Side-chain changes in a nanobody directed at a helix-turn-helix regulator

The target was a helix-turn-helix transcriptional regulator from Pedobacter frigoris, or possibly one domain of it: MLNLKLSEIKNLEVFSDGNYIPPDMHVVTNFLELLEVHFRAEHGPEFYSKELKLNLEVLNGLTKCYLSKTVHRLIDERIHQEALKLLKYSTLNIKQISYELGVSDPTWFSRCFRKHEGISPRAFKKALSEKS

The starting binder was a 124-residue nanobody: QVQLQESGGGLVQAGGSLRLSCATSTHSFSIYDMAWFRQAPGKEREFVAVLSAIGGRTDYANSVKNRFTISRDNAKNTVYLQMNSLKPEDTAVYYCAAAWLVLGSRSAESYDNWGQGTQVTVSS

Computed backbone of the complex, before any changes:
Amino acid sequence: MLNLKLSEIKNLEVFSDGNYIPPDMHVVTNFLELLEVHFRAEHGPEFYSKELKLNLEVLNGLTKCYLSKTVHRLIDERIHQEALKLLKYSTLNIKQISYELGVSDPTWFSRCFRKHEGISPRAFKKALSEKS
Amino acid sequence: QVQLQESGGGLVQAGGSLRLSCATSTHSFSIYDMAWFRQAPGKEREFVAVLSAIGGRTDYANSVKNRFTISRDNAKNTVYLQMNSLKPEDTAVYYCAAAWLVLGSRSAESYDNWGQGTQVTVSS
Repeated sequence: MLNLKLSEIKNLEVFSDGNYIPPDMHVVTNFLELLEVHFRAEHGPEFYSKELKLNLEVLNGLTKCYLSKTVHRLIDERIHQEALKLLKYSTLNIKQISYELGVSDPTWFSRCFRKHEGISPRAFKKALSEKS
Repeated sequence: QVQLQESGGGLVQAGGSLRLSCATSTHSFSIYDMAWFRQAPGKEREFVAVLSAIGGRTDYANSVKNRFTISRDNAKNTVYLQMNSLKPEDTAVYYCAAAWLVLGSRSAESYDNWGQGTQVTVSS
């Protein structure tokens, strides 16, 4: 697999809907599109850098440039956003949500969720039902 | 969790201008795509404008293009909709919406954080 340097990426001109988009910004949007397809099954940053044919350090540089976050952080946040949706809009229990998100250990899922939200998934769901 | 509050709605004469504001409660505001939707009585909620988190790109419904401008002030965690040359057809409840990095999606289903809405009424 060939790894591209940032200077080589800048030479790839891209246009969308009559607007100029810097070529290296398209790498980040391609990452986000790939993340949307694979985030439930592929939690490791290396999968995404390999699919984009980039060194992970290069991809991290670009995500930090445009989004101020590492690849790993963006993956974790996308998984968390889906967890929020499942708690709000589905009837799945915590174990089922964990499985849906590719997390085999519901206890680990709950700890990660608390790290993001400050409360457990169960408390979050309870708070939603009390407000509606 | 993102909480959104719209303000700035009201009654305005056709041809007039109005600026809507949407304040957020989250410090992560800069990585959310922010959009405005509107809903007239008896109609489905429709897309108005979006400001993508990546690159600061904007997109507009054809019916409002060149009349409405979406912008944001990250220091105030606030999104604005400047509405110029208002028409009676613009009468609706306007909703602010937010979603984590949806690449400027025009689809209401992509947004899971919504404000309560603010009424805009344009009289002829």

The site was mostly helical. It included hydrophobic target residues such as M25, V28, L32, L35, Y66, L67 and L74, alongside the polar E33, K69, E77, R78, Q81 and K85. In the starting model, binder residues I31 and Y32 (CDR1), I54 and R57 (CDR2), and W100, L101, L103 and D112 (CDR3) met the target, as did framework Q1.

Every structure and outcome here was computed, and none rests on a binding measurement. Residues are numbered sequentially along each chain, not by an antibody scheme. All changes were made in the binder, and each candidate was compared with the best design so far, called the reference.

1. L103→N + D112→T came out behind in the prediction. In the reference, L103 lay against target T29 and E33, and D112 against target K85. The candidate could not be placed reliably. Losing hydrophobic surface or a negative charge near lysine might each have mattered, but the two were not separated.

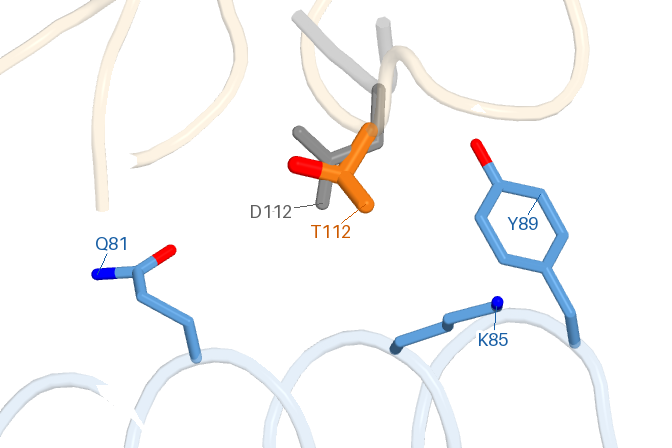
The D112→T change near target Q81, K85 and Y89, with the old side chain in gray, the new in orange and target residues in blue. The close-ups each come from a single predicted structure, whose polar contacts are dashed; the text goes by what most predictions agree on, which may be fewer bonds.

2. L103→A gave a poorer predicted binder, again with no dependable binding mode. Alanine is nonpolar but much shorter, which suggested that leucine's reach toward target T29 and E33 helped to seat CDR3.

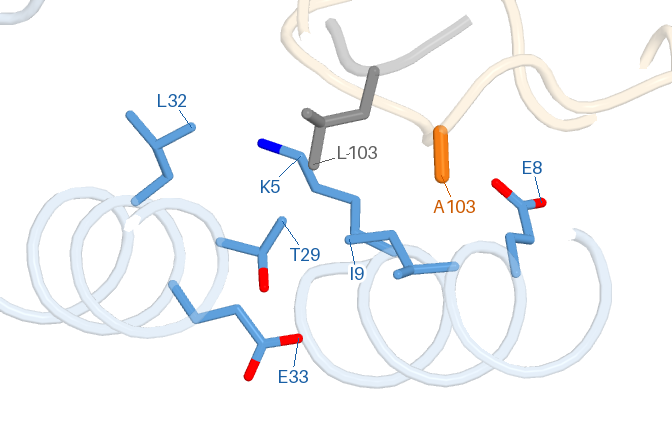
The L103→A change with target T29, L32 and E33.

3. With S110→T, the modelled interaction got stronger. Neither side chain at this CDR3 position touched the target consistently, and binder L103 lost its contact with target E33, so the contacts did not explain the gain. Threonine's branching may have steadied the loop. T110 was carried forward.

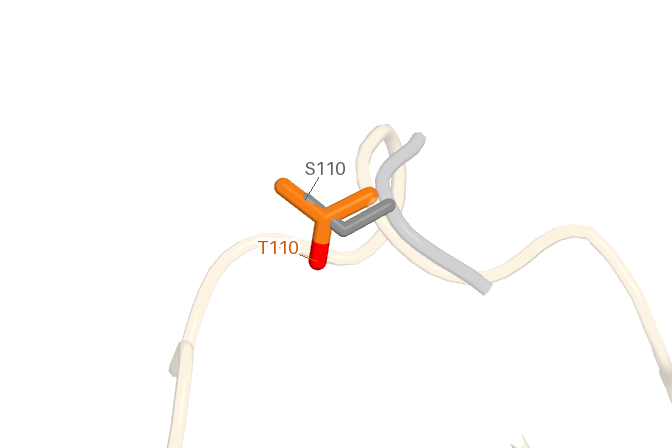
The S110→T change, with no target residue close enough to be drawn.

4. S30→D + L103→F was predicted to be harmful. S30 had only grazed target K69, while L103 rested on target T29. The candidate's placement was too uncertain to show whether aspartate paired with the lysine. The phenyl ring may have fitted poorly, although either change could have been responsible.

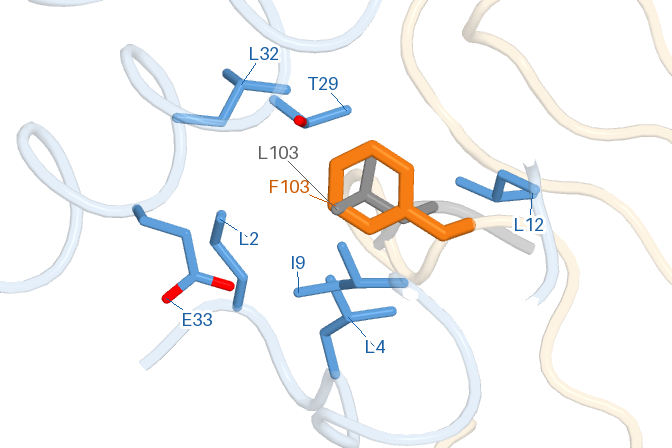
The L103→F change with target residues including T29, L32 and E33.

5. I31→P + Y32→M weakened the modelled interaction and left the binding mode unresolved. I31 had leaned on target K69, and Y32 had both packed against and hydrogen-bonded to target Q81. Proline restricts the backbone and methionine lacks tyrosine's ring and hydroxyl, so either could have unsettled CDR1.

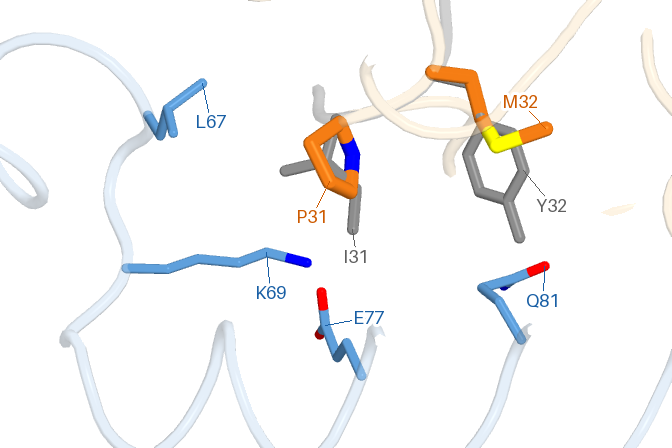
The I31→P + Y32→M changes with target L67, K69, E77 and Q81.

6. I54→L produced a far better predicted binder. Both residues nestled among target M25, V28, T29, Y66 and L67, and binder R57 lost its contact with target I21. Since position 54 kept the same partners, the gain probably came from shape: leucine branches one carbon farther from the backbone and may have filled this hydrophobic patch more comfortably. L54 joined T110 in the reference.

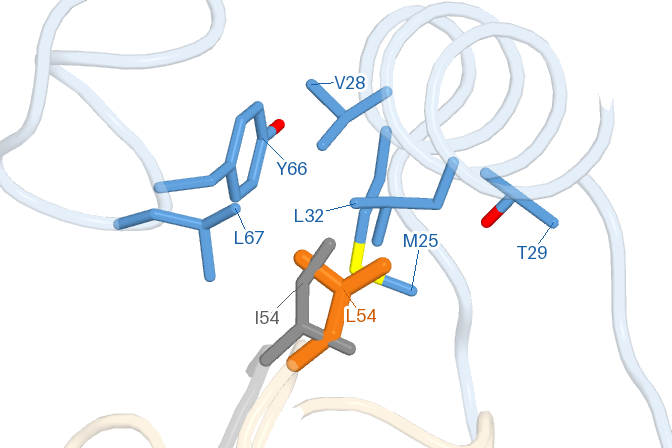
The I54→L change with target M25, V28, T29, L32, Y66 and L67.

7. R57→I fell behind in the prediction. Arginine had just brushed target N19, whereas isoleucine packed against it, and binder K65 gained a salt bridge to target D17. However, the hydrogen bond from binder Q1 to target K88 disappeared, as did the contact of binder L103 with target T29. The new contacts apparently did not make up for these losses.

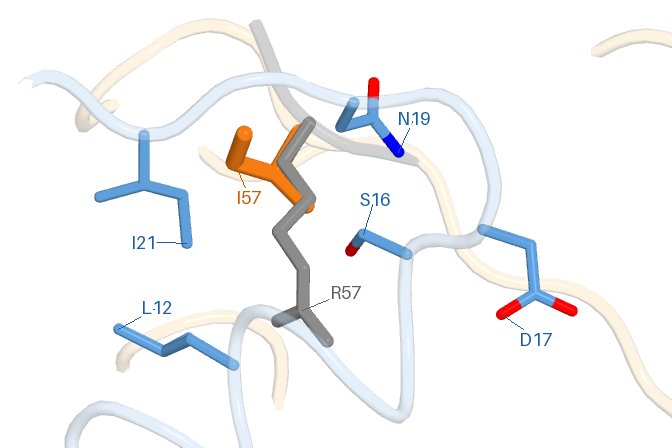
The R57→I change with target residues including D17, N19 and I21.

8. Y32→L made the modelled interaction much weaker. Tyrosine had hydrogen-bonded to target Q81, but leucine found no consistent partner. Binder Q1 and L103 also lost their respective contacts with target K88 and T29. A shorter aliphatic side chain seemed unable to stand in for the aromatic one.

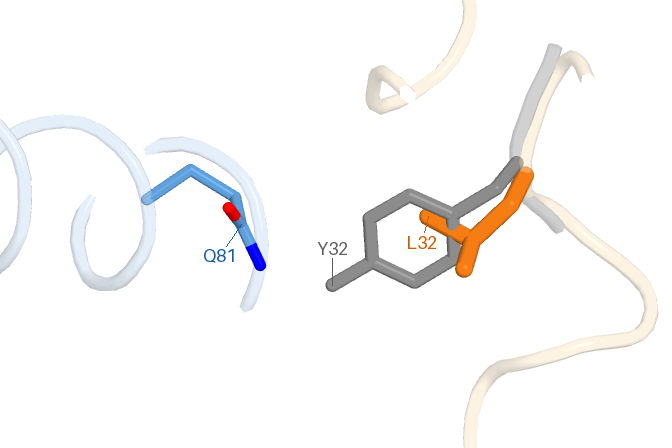
The Y32→L change with target Q81.

9. L54→F was predicted to be very harmful. Leucine's seat among target M25, V28, T29, Y66 and L67 gave way to an uncertain binding mode. Phenylalanine is also hydrophobic, so its larger, rigid ring was the likely difficulty.

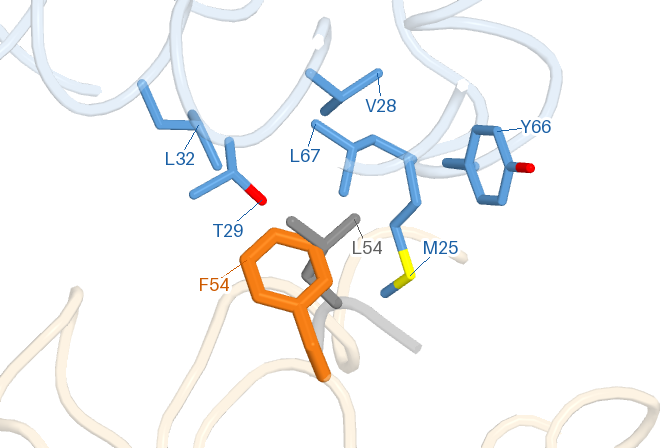
The L54→F change with target M25, V28, T29, L32, Y66 and L67.

10. L54→T + W100→M came out far behind in the prediction, without a trustworthy placement. W100 had lain against target L35, L74, E77, R78 and Q81 and hydrogen-bonded to E77. Methionine offered neither the broad ring nor its NH donor, while threonine brought a hydroxyl to the hydrophobic patch that L54 had occupied. Their separate costs remained unknown.

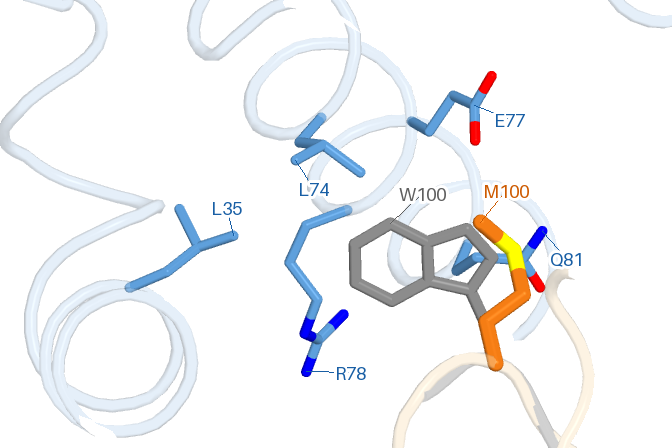
The W100→M change with target L35, L74, E77, R78 and Q81, the candidate laid onto the earlier design's pose.

11. L54→S + L103→I yielded a much poorer predicted binder, whose position on the target was likewise unsettled. Small, polar serine was unlikely to replace leucine's packing around target M25, V28 and Y66. Isoleucine altered the branching of the side chain that had touched target T29, and may also have contributed.

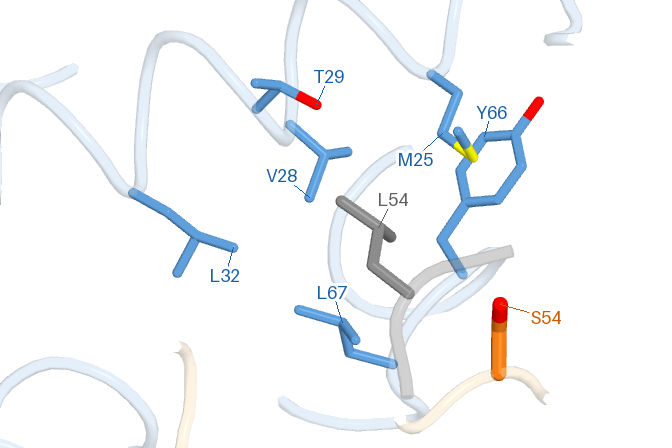
The L54→S change with target M25, V28, T29, L32, Y66 and L67, the candidate laid onto the earlier design's pose.

12. With Y32→G, the modelled interaction got weaker. The hydrogen bond to target Q81 was lost and the binder shifted, also breaking the bond between its Q1 and target K88. In the new position, binder G55 formed a backbone-to-backbone hydrogen bond with target Y66, and binder R57 met target M25. These contacts may have partly compensated, which would explain why glycine cost less than leucine had.

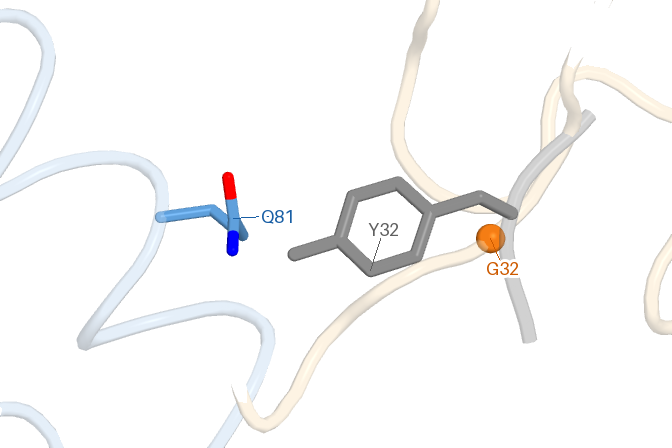
The Y32→G change with target Q81.

13. I31→N + Y32→F came out ahead in the prediction. I31 had packed against target L67 and K69, whereas the asparagine amide hydrogen-bonded to the backbone of L67. F32 gave up tyrosine's hydrogen bond to target Q81 but packed against that residue, and binder R57 regained target I21. Together with the other substitutions at position 32, this suggested that the ring mattered more than the hydroxyl. Neither change could be credited alone, and both entered the reference.

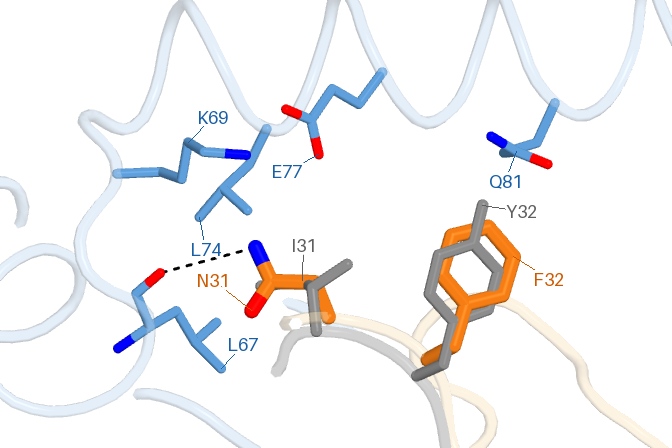
The I31→N + Y32→F changes with target L67, K69, L74, E77 and Q81.

14. S52→A was predicted to be severely harmful and left no reliable binding mode. Serine had made no lasting contact with the target, so the interface offered no explanation. Its hydroxyl may have supported the CDR2 conformation that presented L54.

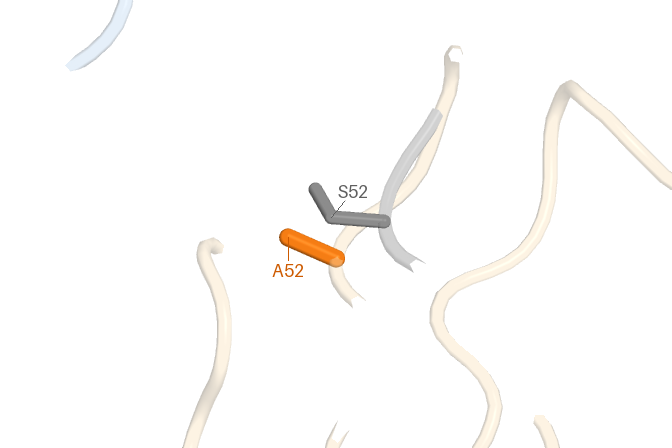
The S52→A change, with no target residue close enough to be drawn.

15. W100→F + L103→V greatly weakened the modelled interaction. F100 still packed against target E77, R78 and Q81, but lost L35, L74 and the hydrogen bond to E77. V103 touched target L32 in place of T29 and E33, and binder N31 gained a hydrogen bond to target K69. Both smaller side chains gave up contacts, and the loss could not be assigned to one.

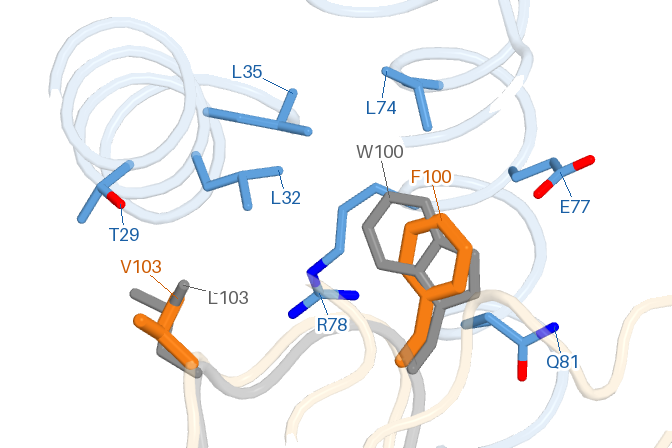
The W100→F + L103→V changes with target T29, L32, L35, L74, E77, R78 and Q81.

The best design was candidate 13, carrying I31→N + Y32→F + I54→L + S110→T. It was a far better predicted binder than the start, with a confidently modelled interface.

Its sequence was: QVQLQESGGGLVQAGGSLRLSCATSTHSFSNFDMAWFRQAPGKEREFVAVLSALGGRTDYANSVKNRFTISRDNAKNTVYLQMNSLKPEDTAVYYCAAAWLVLGSRSAETYDNWGQGTQVTVSS

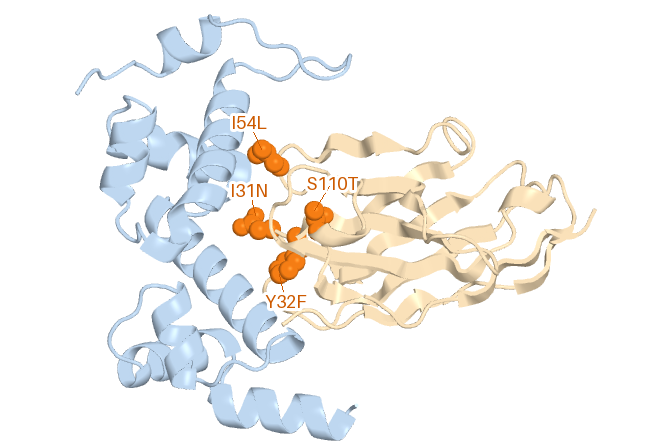
The whole final complex, with the target in pale blue, the binder in pale orange and side chains differing from the start as orange spheres.

The predictions favored a hydrophobic core of binder residues: leucine at 54 against target M25, V28, T29, Y66 and L67; tryptophan at 100, reaching target L35 and L74 and hydrogen-bonding to E77; and leucine at 103 against target T29 and E33. W100 was only ever replaced alongside another change, and L101, on target L32 and L67, went untested. In CDR1, they favored an aromatic ring at 32 beside target Q81, with phenylalanine paired with an asparagine at 31 that bonded to the target backbone.

Around this core, binder R57 packed on target I21, Q1 and N113 hydrogen-bonded to target K88, Q1 also met target E117 and F124, and D112 made a backbone hydrogen bond with target Y89. Away from direct contact, the predictions favored serine at 52 and threonine at 110. They argued against a bulky ring at 54, a non-aromatic residue at 32, alanine at 52 or 103 and isoleucine at 57, and, on the weaker evidence of paired changes, against small polar residues at 54 or a smaller side chain at 100.